The target is the ribonuclease P protein component from the Microgenomates group.

Target sequence: MMLRKENRLTKRVDFQKVLKQGKMVQGRLFSLSFLKSPEDFQPKFGIIVSNKISKRAVARNRIRRLLREAIRKSLVRAPRGSIFVLLTKKSALEAKSNQVEDDLKYMFSKCGI

Starting minibinder sequence: SNPERKARMGQLADRLADLHRLVGRSSSERKVSSYQDEAGRLGDEWLDLFNAVVAVDPSDANLQ

The two are predicted to dock like this:
């Protein structure tokens, strides 16, 4: 299931800002870049899945779904005006739902969330 | 050099932002898959450059 539109990082300039000016934190499965805007909006997320995880699109789409599920469960923690981009590592290939959730919680804690 | 790595990271961020927007706007599964494949390759390069930058100067881990 796709994230709700208000939680999707859609603006080009915001995507650019988070990759140019965000705080990078490292998880076991994913890297996360985080930026807090003074503007008031629902927290927004972008996802980049490496081709090197698998040459099979089905496997990559599974990881996208697992991340969306973990993000949905963590939305209550994410501050308004926050912008995140998640980048997968090769270690994500065999990830299970609980591992994705735990890695996201860990990275939020490193962001002070 | 880190100035060159950072300049390339900026270029990658620009293209990644464009690809992300194209994915969100496209109804074609073939085009979405193509955009996501390119984004995956560029994201890998961006992370490799970030790690190289931080290896030389750890203070660059905060991109702000």
């Amino acid at each position: 299931m796709m994230l709700r539109k208000e939680n999707r990082l859609t603006k080009r300039v915001d995507f650019q800002k988070v990759l140019k000016q965000g705080k990078m934190v490292q998880g076991r499965l994913f890297s996360l870049s985080f930026l807090k805007s003074p503007e008031d909006f629902q927290p927004k997320f972008g996802i980049i899945v490496s081709n090197k995880i698998s040459k099979r699109a089905v496997a990559r789409n599974r990881i996208r779904r697992l991340l969306r599920e973990a993000i949905r469960k963590s939305l209550v923690r994410a501050p308004r005006g926050s912008i995140f981009v998640l980048l997968t590592k090769k270690s994500a290939l065999e990830a299970k739902s609980n591992q994705v959730e735990d890695d996201l919680k860990y990275m939020f804690s490193k962001c002070g969330i | 050099s880190n100035p060159e790595r950072k300049a390339r990271m900026g270029q990658l961020a620009d293209r990644l932002a464009d690809l992300h927007r194209l994915v969100g706007r496209s109804s074609s599964e073939r085009k979405v898959s193509s955009y996501q494949d390119e984004a995956g390759r560029l994201g890998d390069e961006w992370l490799d450059l970030f790690n190289a930058v931080v290896a030389v100067d750890p203070s660059d881990a905060n991109l702000q």

Every structure and every change in binding described here is a prediction, not a measurement.

The first mutant combines A13M, H20F and G43V, and is predicted to be strongly affinity-reducing. In the starting binder, Ala13 rests on target Leu19 and Lys20, His20 lies against target Phe15 and hydrogen-bonds to the backbone of Leu9, and Gly43 grazes target Ile48 and Leu87. The mutant cannot be placed reliably on the target. Added bulk or the loss of histidine's polar group may be responsible, but the edits cannot be separated. The starting design remains the incumbent, the best design so far and the basis for the next mutant.

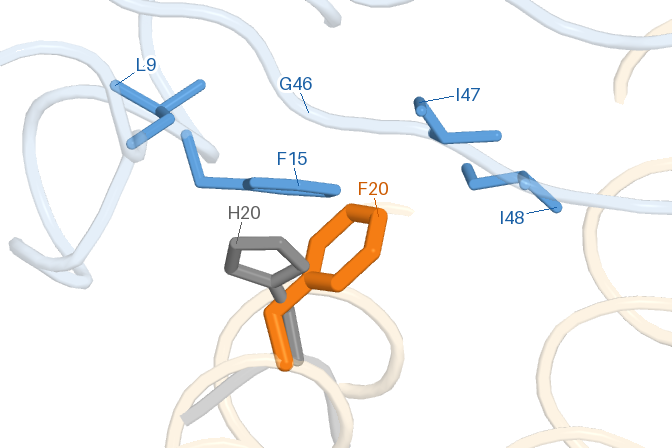
H20F is overlaid on the earlier pose near target Leu9, Phe15 and Ile48, with the old side chain in gray, the new one in orange and target residues in blue. In every panel, a dashed line is a polar contact in that particular model; the text counts only contacts that most of the models share.

Introduced alone, R21Q is a large setback for predicted binding. Binder Arg21, on the first helix, only brushes target Thr10, yet the glutamine mutant has no dependable pose. So slight a contact does not explain the loss, and the edit is dropped.

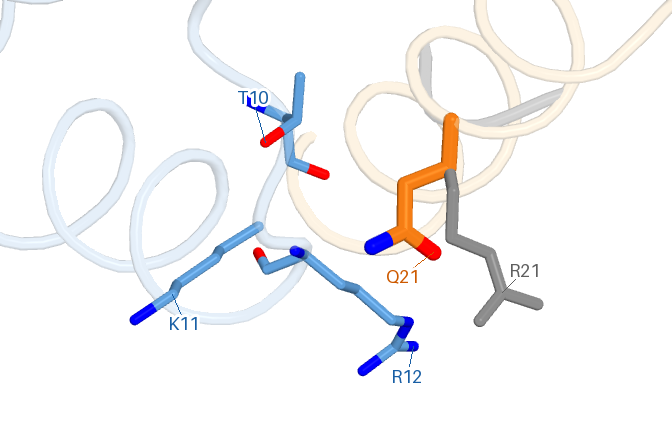
R21Q is overlaid on the earlier pose beside target Thr10, Lys11 and Arg12.

With A17S and L63D, the modelled grip on the target loosens greatly. Binder Ala17 sits against target Arg12, Phe15 and Gln16, while Leu63, in the binder's tail, covers target Lys20, Gln21 and Gly22. Both edits put polar groups where nonpolar ones pack, which may be why no convincing complex emerges. Neither is kept.

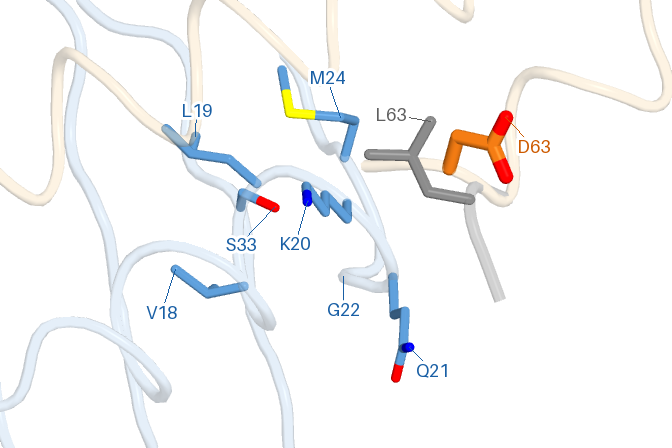
L63D is overlaid on the earlier pose near target Leu19, Lys20, Gln21 and Gly22.

According to the prediction, the mutant carrying A17R, L63F and Q64F binds far worse than the incumbent. The binder adopts a different pose, in which Arg17 skims target Ser50, Ile53, Leu87 and Thr88. Its tail leaves target Gly22, with binder Phe63 grazing target Ile47 and binder Phe64 lying on target Arg8 and Gly46. The original arrangement probably cannot house these larger side chains together.

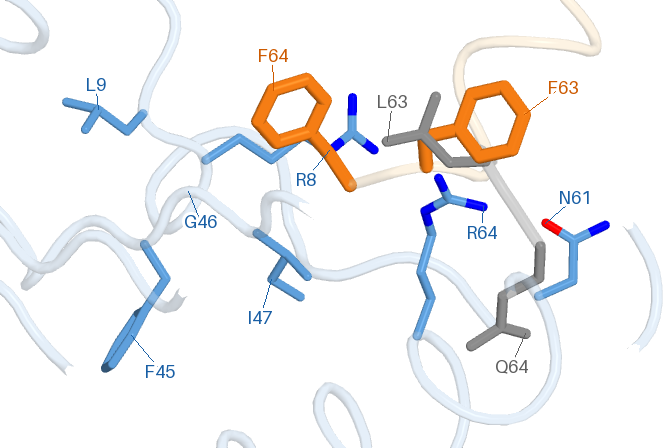
L63F and Q64F appear near target Arg8, Gly46 and Ile47, with the old binder superposed on the new pose.

G40E is computed to be strongly affinity-reducing. Binder Gly40, on the second helix, lies just within reach of target Ile48, Val49, Ser50 and Asn51, and glutamate there leaves no credible pose. Glycine probably permits a close approach that a long, charged side chain obstructs, and it stays in place.

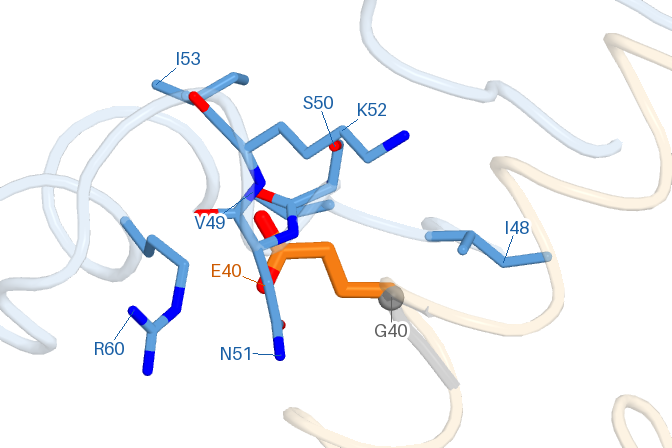
G40E is overlaid on the earlier pose facing target Ile48, Val49, Ser50 and Asn51.

Together, L16H and N62G are a severe setback for predicted binding. Binder Leu16 contacts the hydrophobic target residues Leu19 and Ile48, whereas binder Asn62 merely skirts target Gly22 and Lys23. The mutant's placement is uncertain, and it is discarded. A polar ring may suit this patch poorly, although glycine could also make the tail more flexible.

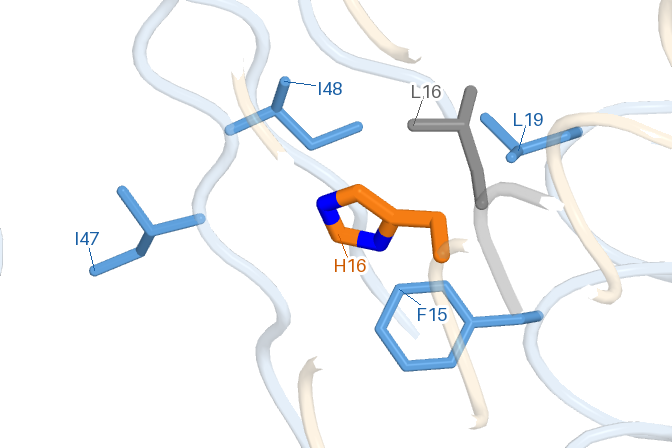
L16H is shown with target Phe15, Leu19, Ile47 and Ile48.

The expected grip of the mutant with E29P and A61E loosens sharply, so the incumbent stands. Binder position 29 has no lasting target contact before or after. Binder Ala61 lightly touches target Met24, but in the mutant's altered pose Glu61 meets target Met2 and forms a salt bridge with Arg8. Proline may disturb the second helix, though its effect is not isolated.

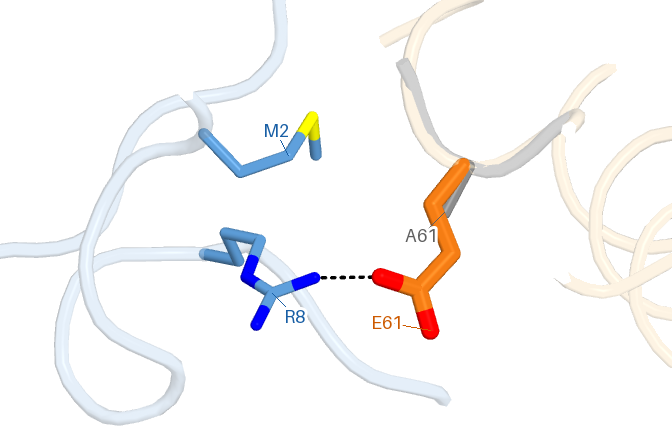
A61E appears with target Met2 and Arg8, with the old binder superposed on the new pose.

The mutant with G40I and L63Y is predicted to bind far worse than the incumbent. The binder again shifts: Ile40 lies on target Gln16 and Lys20, away from the stretch that glycine faces, and binder Tyr63 contacts target Arg64 instead of the Gly22 region. Crowding at either position could displace the original pose.

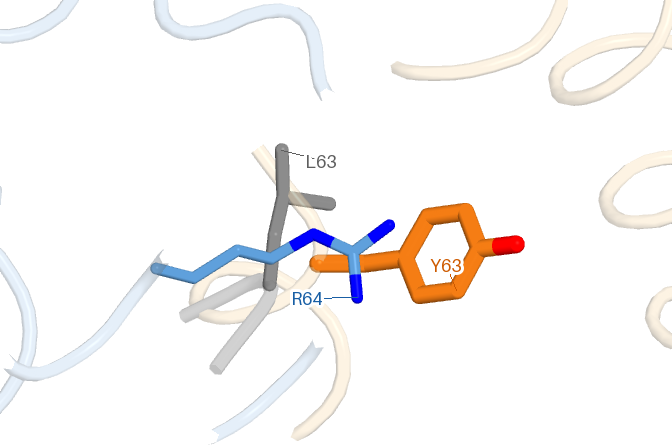
L63Y appears beside target Arg64, with the old binder superposed on the new pose.

The combination of R21Q, L22K and N51H is predicted to be affinity-enhancing and becomes the incumbent. Binder Gln21 now leans on target Arg12, and binder His51 reaches target Gln26, where asparagine has no stable partner. Binder position 22 stays out of contact. Since R21Q alone fares badly, its effect seems to depend on the accompanying edits, whose shares are unresolved.

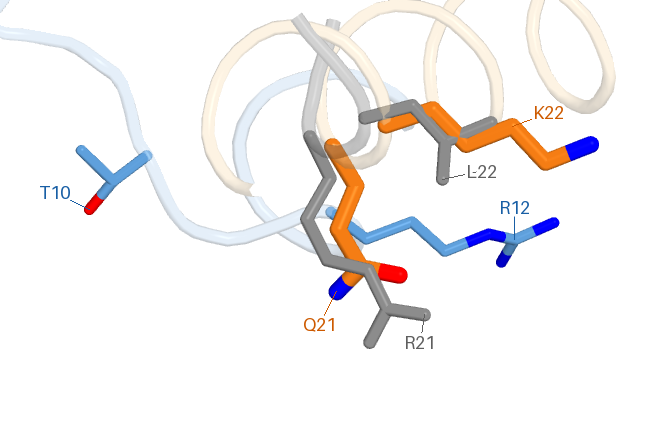
R21Q and L22K are shown with target Thr10 and Arg12.

Introduced into this new incumbent, A61E is neutral for predicted binding and is not retained. Glutamate, like alanine, only grazes target Met24. This casts suspicion on proline in the earlier pairing with E29P, although the background sequence now differs.

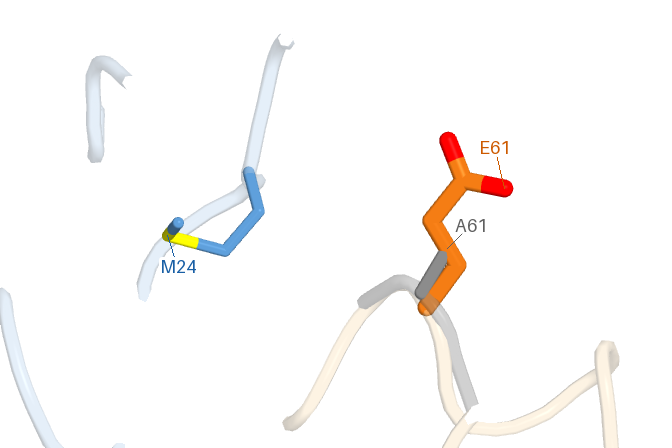
A61E is shown beside target Met24.

With H20L and V53A, the modelled grip tightens, and both edits are carried forward. Binder Leu20 gives up histidine's hydrogen bond to target Leu9 but nestles against Phe15 and Ile48, a surface suited to an aliphatic side chain. Nearby, binder Gln21, Gly24 and Arg25 gain contacts with target Phe15, Arg8 and Thr10, respectively. Binder Asp37 loses its hydrogen bond to target Asn51, and binder His51 leaves target Gln26. Position 53 makes no steady contact in either form, so H20L is the likelier, though unproven, contributor.

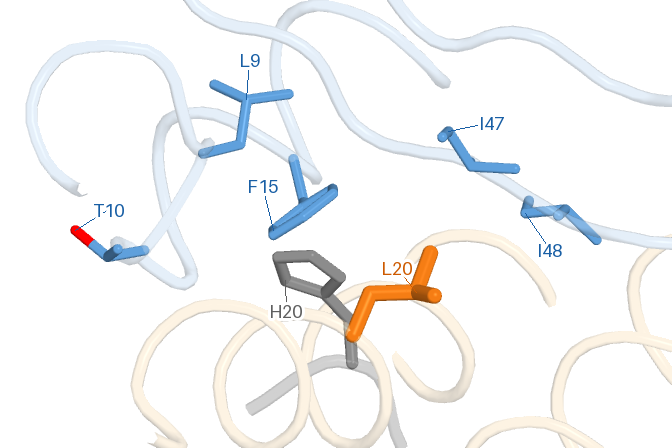
H20L is shown among target Leu9, Phe15 and Ile48.

According to the prediction, the mutant with E29P, Q36G and G40I binds far worse than the incumbent. By this stage binder Glu29 forms a salt bridge with target Arg68, and binder Gln36 lies along target Arg64. The mutant lacks both side chains and has no trustworthy pose. Proline and glycine may weaken the helix, while isoleucine again puts bulk at position 40.

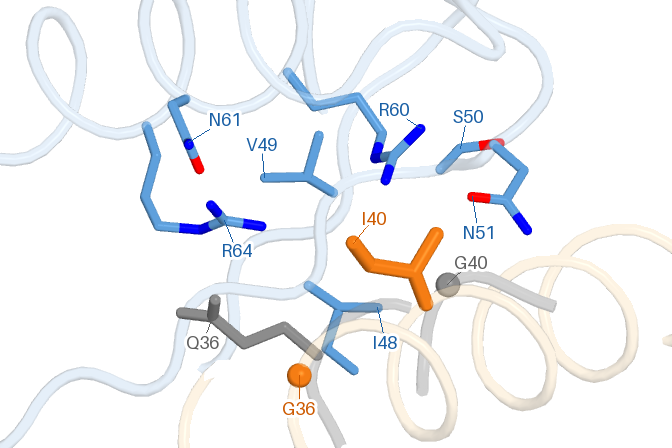
G40I and Q36G are shown with target Ile48, Ser50, Asn51 and Arg64.

D14N is computed to be affinity-neutral and is set aside. Binder Asp14 hydrogen-bonds to target Gln16 and forms a salt bridge with Lys20, whereas asparagine hydrogen-bonds to both. A neutral polar group thus appears sufficient here.

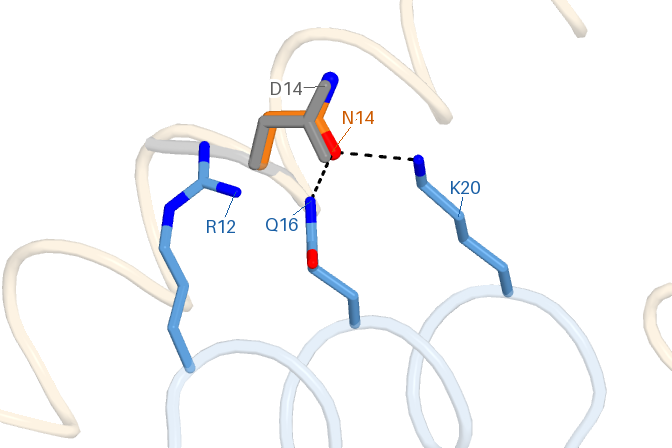
D14N is shown with target Arg12, Gln16 and Lys20.

L47R with L63S is a major setback for predicted binding, and neither edit is kept. Binder Arg47 exchanges leucine's packing against target Leu87 for contact with Met24 and hydrogen bonds to the backbone of Leu87 and Thr88. Binder Ser63 loses all of leucine's hold on target Leu19 through Gly22 and Met24, including the backbone hydrogen bond to Gly22. The new polar contacts apparently cannot replace the lost packing.

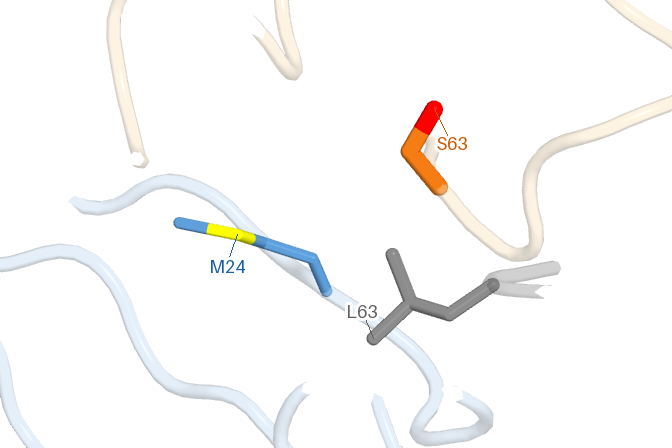
L63S appears near target Met24, with the old binder superposed on the new pose.

The predicted grip of the D60A mutant tightens, making it the incumbent. Neither residue at this loop position steadily touches the target, but binder Gln64 gains a backbone hydrogen bond with target Lys20 and packs against target Gln21. The benefit is probably indirect, with alanine letting the tail settle more closely.

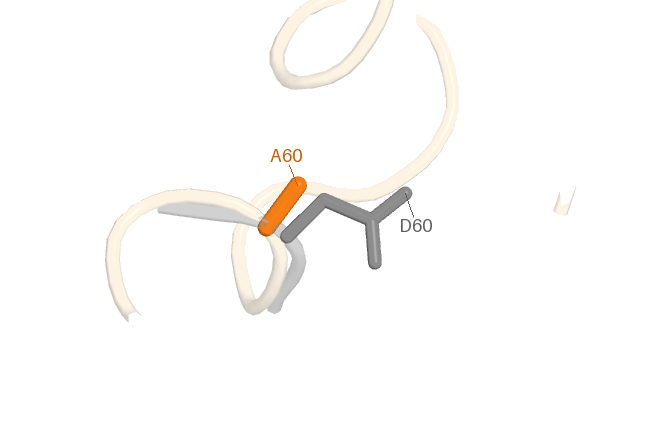
D60A is shown with no target residue close enough to be drawn.

The mutant with L20F, G24A and R25K is predicted to bind worse than the incumbent. Binder Phe20 adds target Thr10, Gly46 and Ile47 to leucine's contacts, but binder Ala24 loses the backbone hydrogen bond to target Arg8, and binder Lys25 releases target Thr10. Contacts also shift along the first helix, where Leu16 leaves target Leu19. The larger ring may push the helix out of position, though the other edits could contribute.

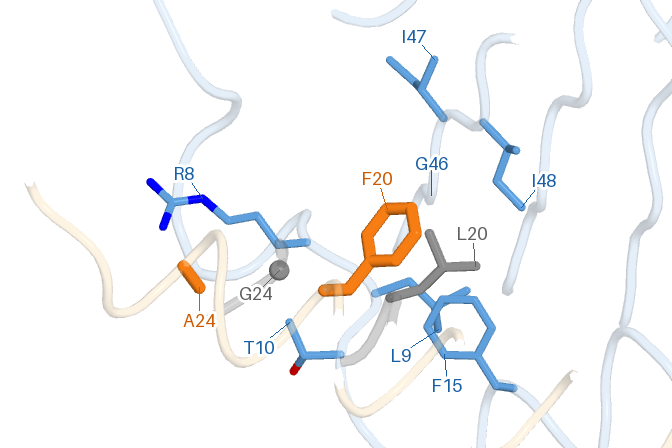
L20F and G24A are shown with target Arg8, Thr10, Phe15 and Ile48.

R25E is modelled as affinity-neutral and is not adopted. Glutamate loses arginine's packing and hydrogen bond with target Thr10, and binder Trp46 parts from target Leu87. These contacts seem dispensable, which suggests that the preceding loss owes more to L20F or G24A.

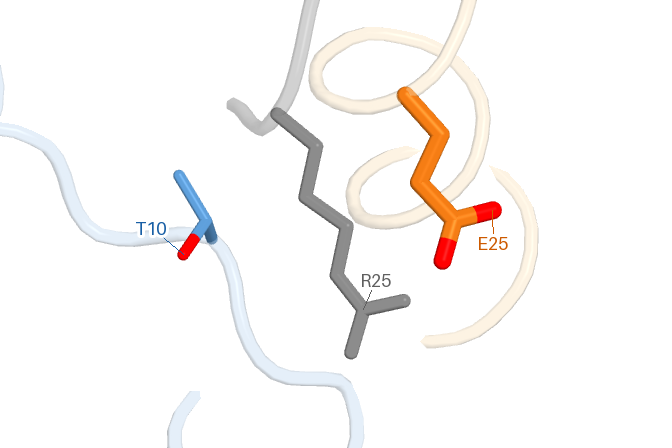
R25E is shown beside target Thr10.

Introduced together, R41L, G43L and A61S are a large setback for expected binding, leaving the incumbent unchanged. Binder Leu41 preserves contact with target Asn51, and binder Leu43 presses on target Ile48, Ser50 and Leu87. However, binder Ser61 loses the backbone hydrogen bond that alanine now makes with target Met24. Binder Asp44, Trp46 and Leu63 also lose packing against target Ser50, Leu19 and Lys20, respectively, as though bulk at position 43 wedges the surfaces apart.

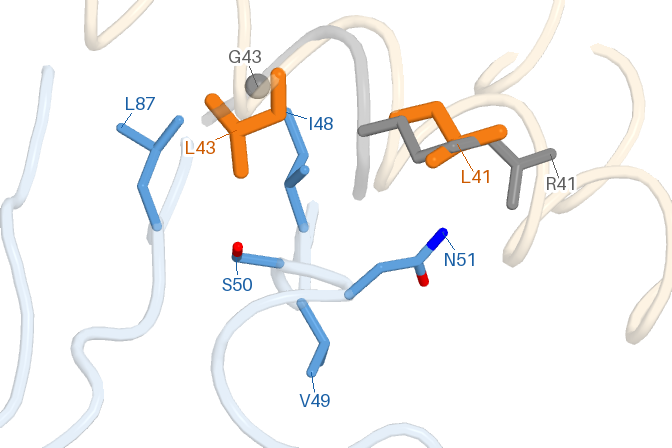
G43L and R41L are shown with target Ile48, Ser50, Asn51 and Leu87.

With G40A and D48M, the modelled grip neither tightens nor loosens, and the pair is not kept. Binder Ala40 fits against target Ser50 and Asn51, while binder Met48 forfeits aspartate's salt bridge with target Lys52. Binder Leu16 loses contact with target Ile48, and binder Arg41 and Asp44 lose contacts with target Asn51. A methyl group seems tolerable at position 40, although gains and losses may cancel.

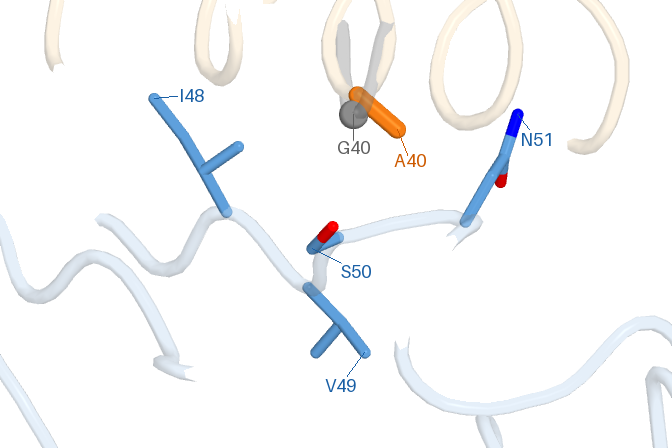
G40A is shown facing target Ile48, Val49, Ser50 and Asn51.

The best design overall carries H20L, R21Q, L22K, N51H, V53A and D60A. Its interface is modelled with confidence, and it is predicted to bind far better than the starting design.

Final sequence: SNPERKARMGQLADRLADLLQKVGRSSSERKVSSYQDEAGRLGDEWLDLFHAAVAVDPSAANLQ

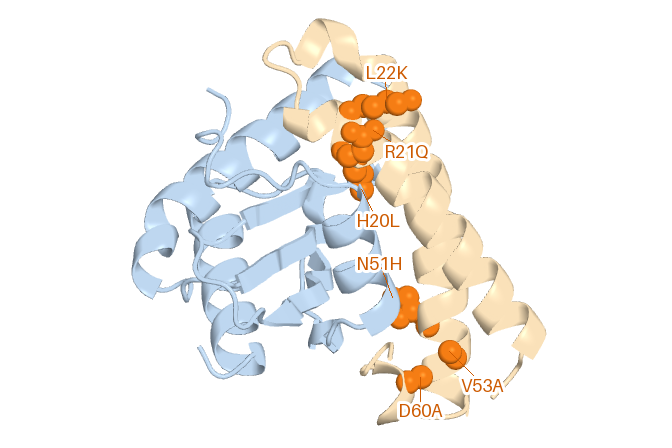
The final complex shows the target in pale blue and the binder in pale orange, with side chains that differ from the start as orange spheres.

The predictions favor a binder that covers target Phe15, Leu19, Met24, Ile48 and Leu87 with nonpolar side chains. Binder Leu16, Leu20, Trp46, Leu47 and Phe50 supply these, alongside the small Ala13 and Ala17. In the tail, they favor Leu63, alanine at position 60, and backbone hydrogen bonds to target Lys20, Gly22 and Met24. Around this core, binder Asp14, Glu29, Asp37 and Asp48 pair with basic target residues and Asp44 hydrogen-bonds to target Ser50, although position 14 accepts asparagine and position 25 tolerates charge reversal.

What the predictions disfavor is inferred mostly from combined edits: side chains larger than alanine at binder position 40, bulk at 43, phenylalanine at 20, proline at 29, and polar or aromatic replacements for the interface leucines. The favored binder stays small where its helices approach the target most closely and presents aliphatic side chains to the hydrophobic patches.